Antibody edits against a Microbacteriaceae FHA domain

The binder covered a largely hydrophobic surface of an FHA domain-containing protein from Microbacteriaceae, made up of strands near both ends of the sequence and their neighbouring loops.

Target: MESGGSIPRLITIGAGDPDISRNHLRVAVEGDTVVVTDLHSRNGTHVVAPGKPPVKLRAGEPTPVLTGTVMDLGGGWTIQVVGE

Starting antibody Fv: VH: QVQLVQSGAEVKKPGSSVKVSCKASGGIFSNLAISWVRQAPGQGLEWMGWINVGSGTTNYAQKFQGRVIITADESSNTAYMELNSLKSEDTAVYYCAKTPVYPIDSDYIYNLGPIDIWGQGTMVTVSS VL: DIVLTQTPLSLPVSLGDQASISCRSSQSRGGPIAIFQRHWYLQKPGQSPKLLIYKLSNRASGVPDRFSGSGSGTDFTLKISRVEAEDLGVYFCSQGTHDSSITFGAGTKLELK

Backbone model:
């Protein structure tokens, strides 16, 4: 089922990569809903829902996101909401 | 600069196995992540799997799970890809390749980076 | 599994033309999220592929600035502002994901008209 590593239901995404913040984005799975929060990242987080233009997340605000939404953290770091 | 040099071309019969070698030089072998990618004649690129040399951790593409074995020998700085139960559809050039080493702070994120250094390729022909 | 749909499959050009190659990714399965990076490779006839663009828009060492990469959502694009003879070959888009898996597009052959 999962191979090479599994993503926890609550995770903070960031790295020592200079292109993104060490504490950039929080992802929480709440039932069937994925909720994301930009943690006041340097470059912000842009979300692109299917068929919609990009929207910048409001820092600190938990935001539900639809399956198929793509999030750009900057520097080519990309996250897609897959769902459960 | 890391360089990857592969073993020579092979001709195999269906049902047999092949083991291609990939010798690394110009770096610290235990720090490398080595992917294997194949290309059938006139076709595109197909990722087969990957090994982290230092940890021995492997990940295989679903299509090859159960048929491919990727290993590394630190004493000879050589990675290997063995493909079993060969079919004519396995006729291809097989490349070993490495990704750049990036600092990663997380246990759940593995190598996302590009393949930056490619071996010269090894032609494997499977014919009856 | 992720599928990368690369268009066009063949791109005939005259030298000096602007060229654009597109790649679209399908949705992943098997988790609440997938984390990934997107890359471009060039394979010239008789050669191994070589890295061209990594992490969406970064040029690999020695790649001229006429090459640029960009993307939004599930789509990403490689552009060549002025095609030169040395640019001819097959271009592959690629996506690496957090589980170490790598996907390639089918390739775009950039060739003279």
């Amino acid at each position: 089922m999962e191979s090479g590593g599994s993503i926890p239901r609550l995770i903070t995404i960031g790295a020592g990569d200079p292109d993104i913040s060490r504490n950039h984005l929080r992802v929480a799975v709440e039932g069937d809903t994925v909720v994301v929060t930009d943690l006041h990242s340097r470059n912000g987080t842009h979300v692109v829902a299917p068929g919609k233009p990009p929207v910048k997340l409001r820092a600190g605000e938990p935001t539900p996101v639809l399956t198929g939404t793509v999030m750009d953290l900057g520097g080519g770091w990309t996250i897609q909401v897959v769902g459960e | 600069q890391v360089q990857l040099v592969q073993s020579g071309a092979e001709v195999k019969k269906p049902g047999s196995s092949v083991k291609v070698s990939c010798k690394a030089s110009g770096g610290i072998f235990s720090n490398l992540a080595i992917s294997w990618v194949r290309q059938a004649p006139g076709q595109g690129l197909e990722w087969m799997g990957w090994i982290n040399v230092g940890s021995g951790t492997t990940n295989y593409a679903q299509k090859f799970q159960g048929r491919v074995i990727i290993t590394a020998d630190e004493s000879s700085n050589t990675a290997y890809m063995e493909l079993n139960s060969l079919k004519s559809e396995d006729t291809a050039v097989y490349y070993c390749a490495k990704t750049p080493v990036y600092p990663i702070d997380s246990d759940y994120i593995y190598n996302l980076g590009p393949i930056d250094i490619w071996g010269q390729g090894t032609m494997v022909t499977v014919s009856s | 599994d992720i599928v990368l749909t690369q268009t066009p499959l063949s791109l005939p050009v005259s030298l000096g033309d602007q060229a654009s190659i597109s790649c679209r990714s399908s949705q992943s399965r098997g988790g609440p999220i997938a984390i990934f990076q997107r890359h471009w490779y060039l394979q010239k006839p008789g050669q191994s592929p070589k890295l061209l663009i990594y992490k969406l828009s970064n040029r690999a060492s020695g790649v001229p600035d006429r090459f640029s990469g960009s993307g939004s959502g599930t789509d990403f694009t490689l552009k060549i502002s002025r095609v030169e003879a040395e640019d001819l070959g097959v271009y592959f888009c690629s996506q690496g994901t957090h589980d170490s898996s790598i996907t390639f597009g089918a390739g775009t052959k950039l060739e003279l008209k």

All structures and outcomes here were computed, not measured. Numbering runs sequentially along each chain. Binder residues carry VH or VL; all others are the target's.

At the start, VL CDR1 made backbone hydrogen bonds with Thr78, Gln80, Val82 and Gly83, while VL Ile33 and VL Ile35 lay against nonpolar side chains. VL Lys55 formed salt bridges with Asp17 and Asp19.

1. The first step put valine in place of VH Tyr108, tyrosine in place of VL Ser28, phenylalanine in place of VL Ala34 and valine in place of VL His98. The tyrosine had grazed Ile7 and Ile11, the serine and alanine had hydrogen-bonded to Gln80, and the histidine had rested on Ile7. Given these edits, the binder was predicted to bind far worse. No reliable pose emerged; bulky rings may have crowded the pairing at Gln80.

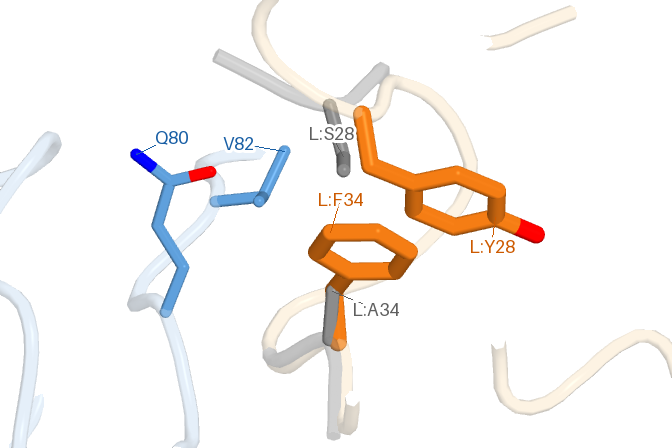
Phenylalanine in place of VL Ala34 and tyrosine in place of VL Ser28 near Gln80 and Val82, with old side chains gray, new ones orange and target residues blue. Only one of the repeated predictions is pictured each time, with dashes for its possible hydrogen bonds; only those that persist from model to model count as bonds in the text.

2. Tryptophan went in place of both VH Tyr108, at the fringe of the interface, and VH Leu112, which had no steady contact. The pair seemed to hurt predicted binding. The new rings reached Arg9, Ile11 and Trp77, but VL Gln27 left Gln80. Added contact did not guarantee a better fit.

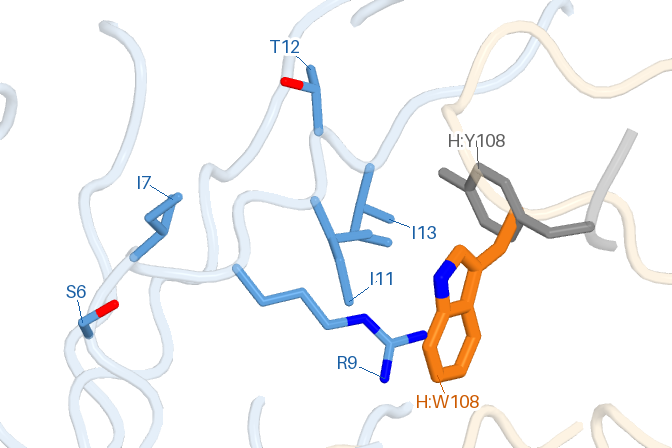
Tryptophan in place of VH Tyr108, with Ile7, Arg9 and Ile11.

3. Threonine went in place of VH Ile28, serine in place of VH Gly54, asparagine in place of VH Asp105 and glutamate in place of VH Asp107. Only VH Asp105 had touched the target, brushing Ala15. The computed effect was to improve binding, and this became the working design. VH Asn105 settled against Ile11, and VH Thr57 met Ser3. A neutral amide may suit a hydrophobic neighbour better than a carboxylate does, though no edit was tested alone.

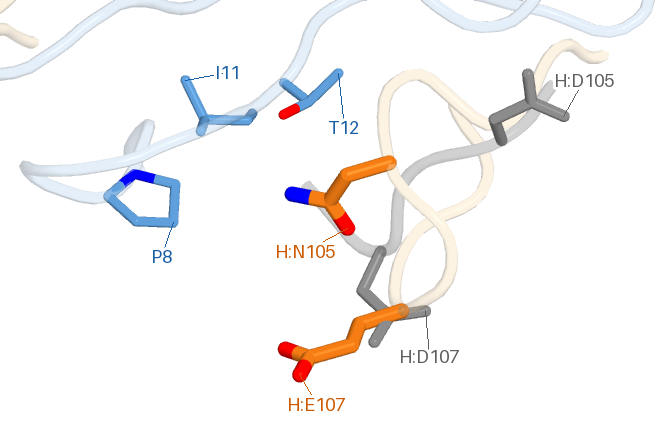
Asparagine in place of VH Asp105 and glutamate in place of VH Asp107 near Pro8, Ile11 and Thr12, with the old binder laid onto the new pose.

4. Glutamate went in place of VH Tyr102, which lay against Asp17 and Trp77, and lysine in place of VL Arg38, which skimmed Thr78. The variant was expected to be less able to bind. The glutamate only grazed Trp77, and the lysine made no lasting contact. Trading a ring for an acid near Asp17 plausibly cost packing and added repulsion.

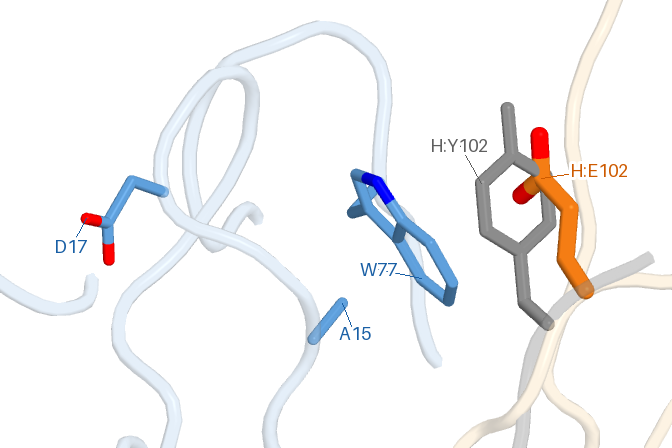
Glutamate in place of VH Tyr102, with Ala15, Asp17 and Trp77.

5. This step put glutamine in place of VH Thr57, valine in place of VH Ile104, asparagine in place of VL Ser28 and tyrosine in place of VL Lys55. The old residues had, respectively, met Ser3, brushed Ile11 through Gly14, grazed Gln80 and Val82, and paired with Asp17 and Asp19. So edited, the binder would likely bind far worse. It had no dependable pose, perhaps partly because tyrosine cannot form salt bridges.

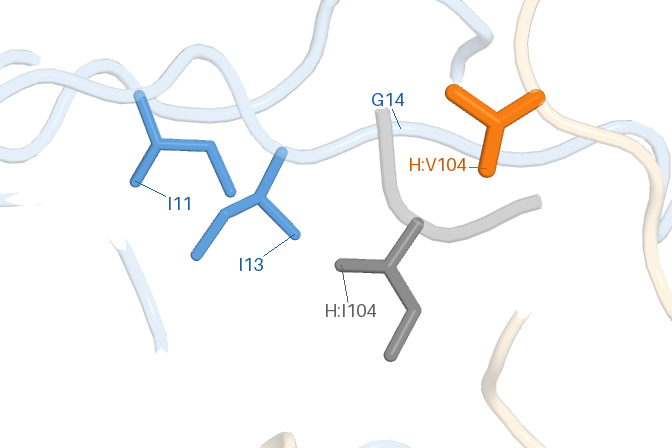
Valine in place of VH Ile104 near Ile11, Ile13 and Gly14, with the variant laid onto the earlier pose.

6. Isoleucine went in place of VH Leu112, glycine in place of VL Pro32, leucine in place of VL Ile35 and aspartate in place of VL His98. The VH leucine and VL isoleucine had leaned on Trp77, the proline and histidine on Ile7; the proline's backbone had also bonded to Val82 and Gly83. These edits seemed to hurt predicted binding badly. No convincing pose remained. Glycine may have loosened the loop, and aspartate would suit Ile7 poorly.

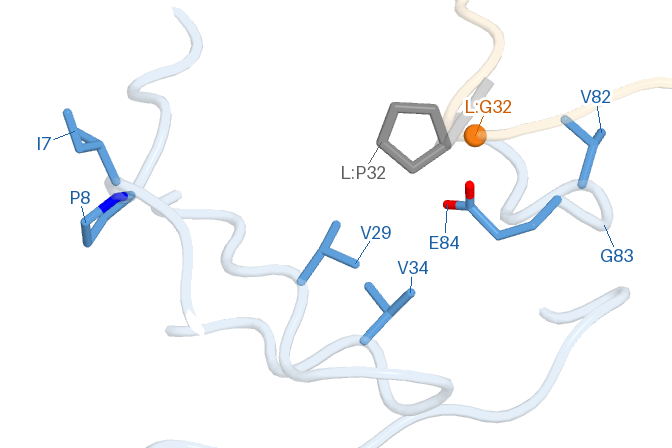
Glycine in place of VL Pro32, with Ile7, Val29, Val82 and Gly83.

7. Tryptophan went in place of VH Tyr110, which sat on Gly4, and arginine in place of VL Lys55, the aspartates' partner. Their modelled effect was to reduce binding. Arginine kept the salt bridges and reached Gly75 through Trp77, while tryptophan added Ile7 and Ile11. However, VH Asn105 left Ile11 and VL Pro32 left Ile7, so the larger side chains may have displaced useful neighbours.

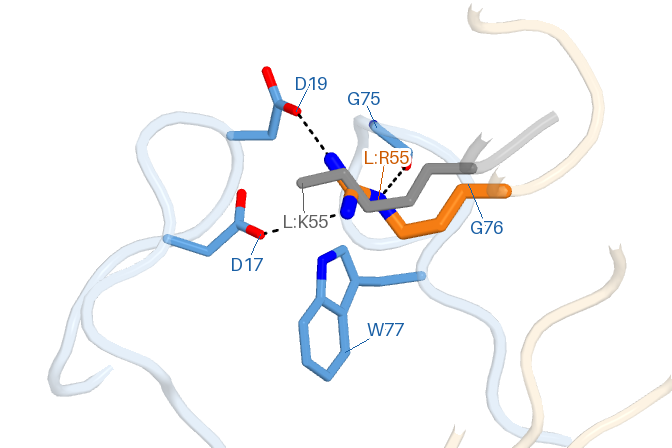
Arginine in place of VL Lys55, with Asp17, Asp19, Gly75 and Trp77.

8. Valine went in place of VH Ile104, lightly touching Ile11 through Gly14, and histidine in place of the salt-bridging VL Lys55. The variant was predicted to be far less able to bind. No reliable pose was found. Histidine is short and mostly uncharged, a poor partner for aspartates, but as in step 5 the valine could share the blame.

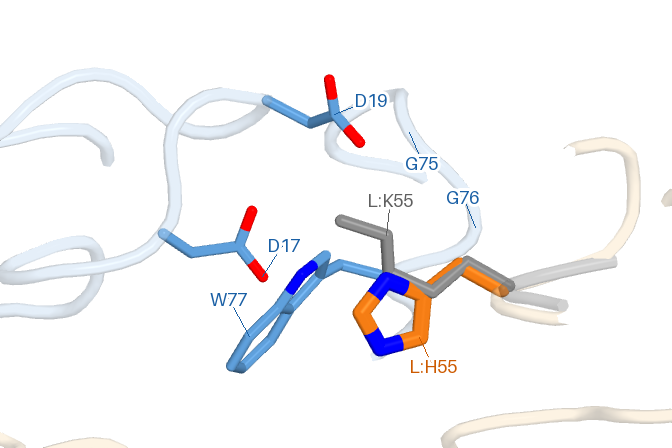
Histidine in place of VL Lys55, with Asp17, Asp19 and Trp77.

9. Proline went in place of VH Leu112, which rested on Trp77, and serine in place of VL Asp99, which brushed Gly4. With these edits the binder was expected to bind better, and it became the working design. The proline made no steady contact, and the serine still only brushed Gly4. Elsewhere VH Ile109 gained Pro8, VL Gln27 gained Val82 and VL Ile33 gained Val81, while contacts with Ser3, Gly4 and Trp77 were lost. The benefit was probably indirect, perhaps from proline reshaping VH CDR3.

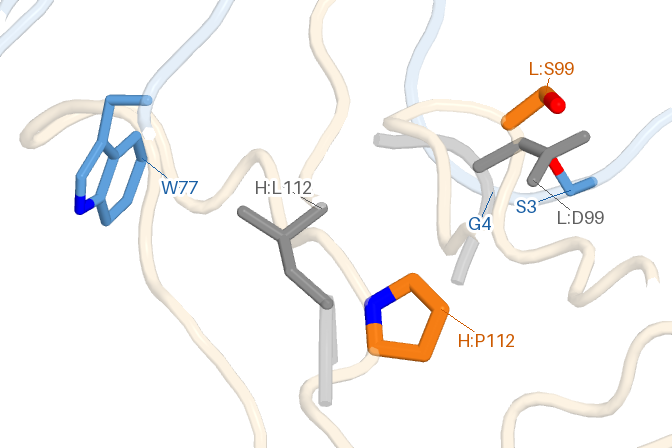
Serine in place of VL Asp99 and proline in place of VH Leu112, with Ser3, Gly4 and Trp77.

10. Valine went in place of VH Asn111 and threonine in place of VL Ser101, neither previously in steady contact. The pair seemed not to matter for predicted binding and was not kept. The valine and VL Ile35 both gained Trp77, so the contacts did not explain the unchanged outcome.

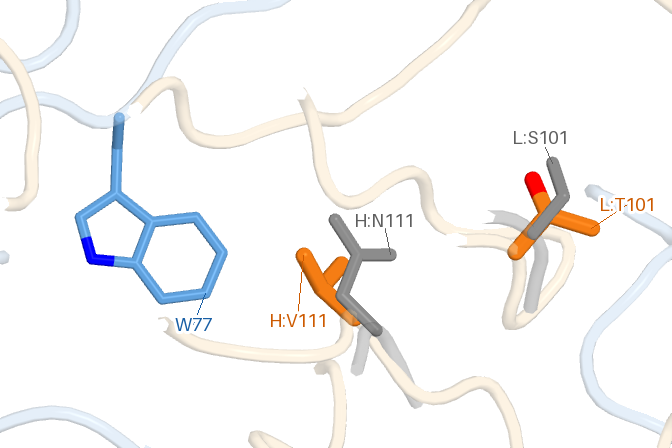
Valine in place of VH Asn111 and threonine in place of VL Ser101, with Trp77.

11. This step put proline in place of VH Ile104, threonine in place of VH Ile109, leucine in place of VL Arg38 and threonine in place of VL Ser99. By now VH Ile104 lay against Ile13 and Trp77 and bonded to the Gly14 backbone; the others, respectively, covered Pro8, hydrogen-bonded to Thr78 and grazed Gly4. The computed effect was a large reduction in binding. The pose shifted, and every edited position lost contact. Proline has no backbone NH and leucine no polar side chain, which may have cost those hydrogen bonds.

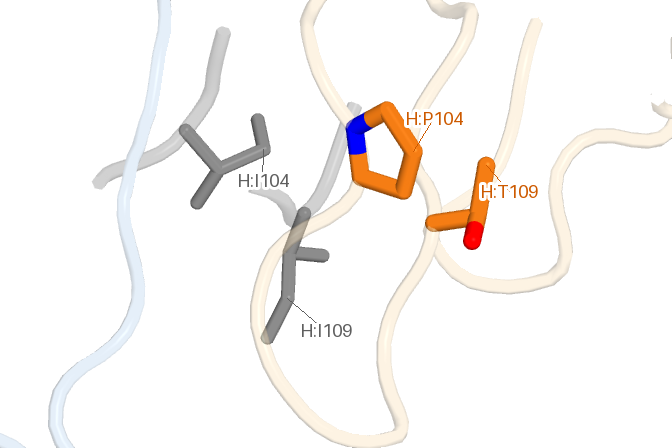
Proline in place of VH Ile104 and threonine in place of VH Ile109, with the old binder laid onto the new pose and no target residue close enough to draw.

12. Phenylalanine went in place of VH Ile104, seated on Ile13 and Trp77, and lysine in place of VL Ala34, paired with Gln80. The variant was expected to be far less able to bind. Lysine kept the backbone bond, but phenylalanine lay on Ala15, without the bond to Gly14, and VH contacts with Ile11 and Pro8 vanished. The ring probably fitted the isoleucine's site poorly.

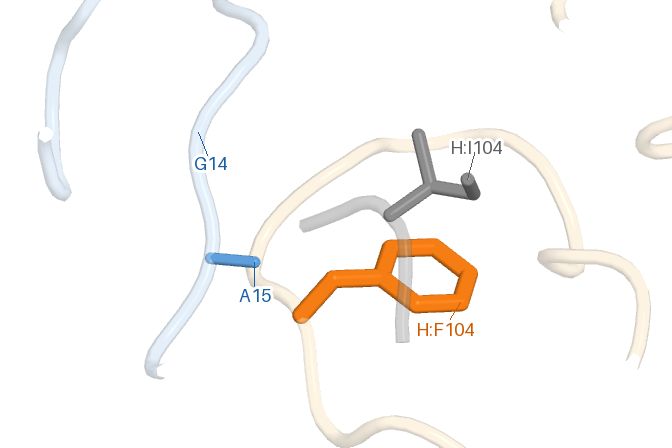
Phenylalanine in place of VH Ile104 near Gly14 and Ala15, with the old binder laid onto the new pose.

13. Glutamine went in place of VL Arg29, tyrosine in place of VL Phe36, arginine in place of VL Ser99 and threonine in place of VL Ser100. The phenylalanine had lain on Thr78 and Ile79; the others had only brushed the target's termini. Given these edits, the binder would likely bind far worse. Tyrosine kept the backbone bond to Thr78, but the pose moved and VH CDR3 lost Gly14, Ile11 and Pro8. No single cause stood out.

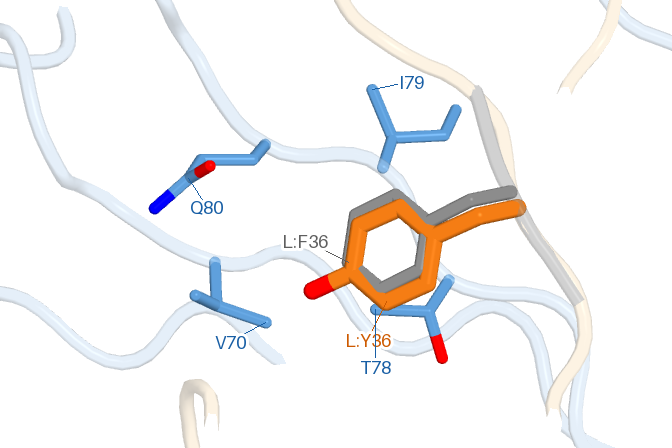
Tyrosine in place of VL Phe36, with Val70, Thr78, Ile79 and Gln80.

14. Glutamine went in place of VL Arg29, which skimmed Val82 through Glu84, and aspartate in place of VL Gly31, backbone-bonded to Gly83. The pair seemed to hurt predicted binding severely. No trustworthy pose emerged. The turn may need glycine's flexibility, and a more negative loop could repel Glu84.

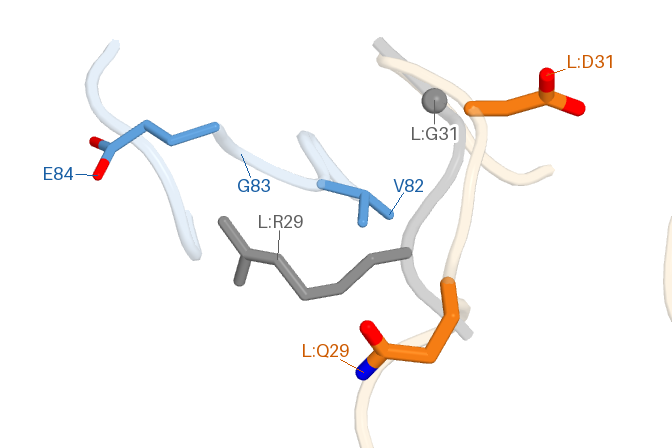
Glutamine in place of VL Arg29 and aspartate in place of VL Gly31, with Val82, Gly83 and Glu84.

15. Proline went in place of the lightly touching VL Arg29, and arginine in place of VL Gly30, also backbone-bonded to Gly83. Their modelled effect was to reduce binding. Proline kept the light contacts, but the new arginine lost the bond and merely grazed Glu2, Gly5 and Val82. Either edit may have distorted the turn.

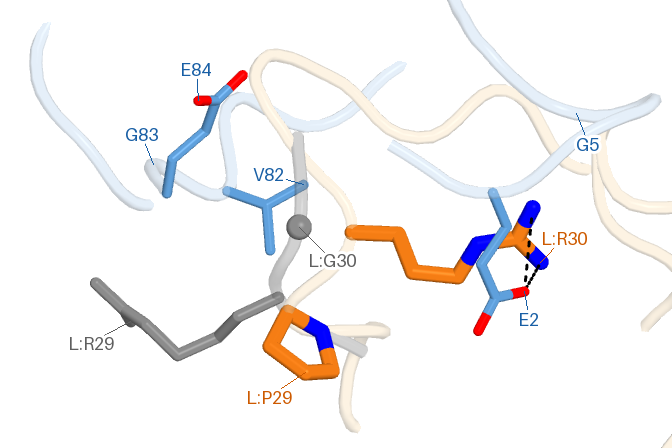
Arginine in place of VL Gly30 and proline in place of VL Arg29, with Glu2, Gly5, Val82, Gly83 and Glu84.

16. Asparagine went in place of VH Pro103, which brushed Gly14, Ala15 and Trp77, and threonine in place of VH Ile109, on Pro8. The variant was predicted to be far less able to bind. Threonine lost Pro8, as in step 11, and VL lost contacts with Thr78, Val81 and Val82. A smaller, polar side chain and a looser loop may both have contributed.

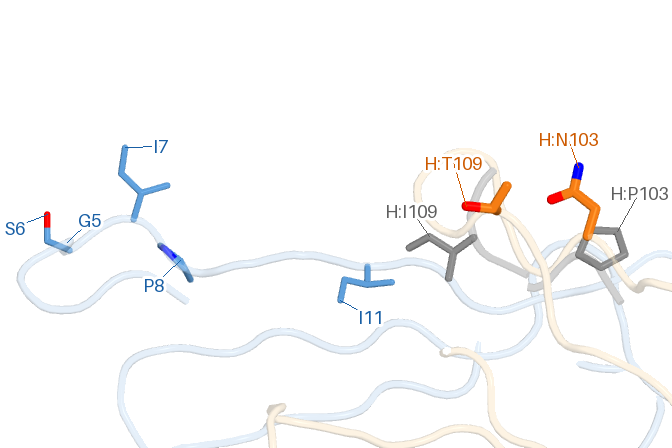
Threonine in place of VH Ile109 and asparagine in place of VH Pro103, with Ile7, Pro8 and Ile11.

The best design overall came from step 9 and carried the edits of step 3. It was predicted to bind far better than the start, with a confidently modelled interface.

Final design: VH: QVQLVQSGAEVKKPGSSVKVSCKASGGTFSNLAISWVRQAPGQGLEWMGWINVSSGTTNYAQKFQGRVIITADESSNTAYMELNSLKSEDTAVYYCAKTPVYPINSEYIYNPGPIDIWGQGTMVTVSS VL: DIVLTQTPLSLPVSLGDQASISCRSSQSRGGPIAIFQRHWYLQKPGQSPKLLIYKLSNRASGVPDRFSGSGSGTDFTLKISRVEAEDLGVYFCSQGTHSSSITFGAGTKLELK

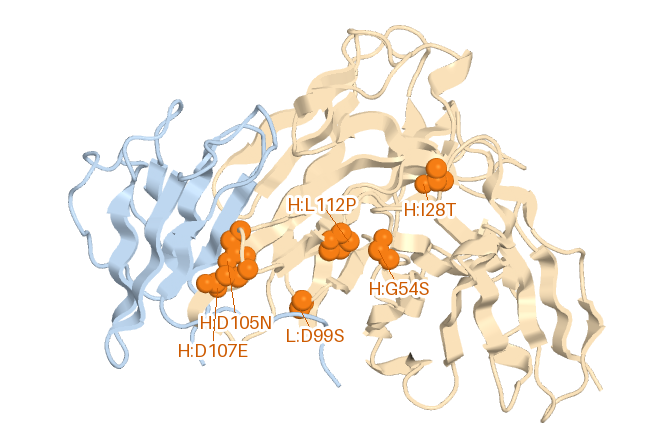
The whole final complex, with the target pale blue, the binder pale orange and side chains that differ from the start as orange spheres.

The predictions favored a VL CDR1 whose backbone paired with Thr78, Gln80, Val82 and Gly83, with its turn of VL Gly30, Gly31 and Pro32 intact. They favored nonpolar side chains beside it: VL Ile33 among Ile7, Val27, Ile79 and Val81, with VL Ile35 and VL Phe36 on Ile79. In VH CDR3 they favored aromatic Tyr102 on the target's Trp77, branched VH Ile104 on Ile13 and Trp77, neutral VH Asn105 on Ile11 and hydrophobic VH Ile109 on Pro8. VL Lys55 supplied positive charge for Asp17, VL Arg38 a hydrogen bond to Thr78, and VL His98 a ring against Ile7.

Because edits always came in groups, these preferences are inferences. The predictions argued against placing acids near Asp17 or Glu84, disturbing the VL turn, replacing VH Ile104 or VL Lys55, and adding bulk merely to gain contact.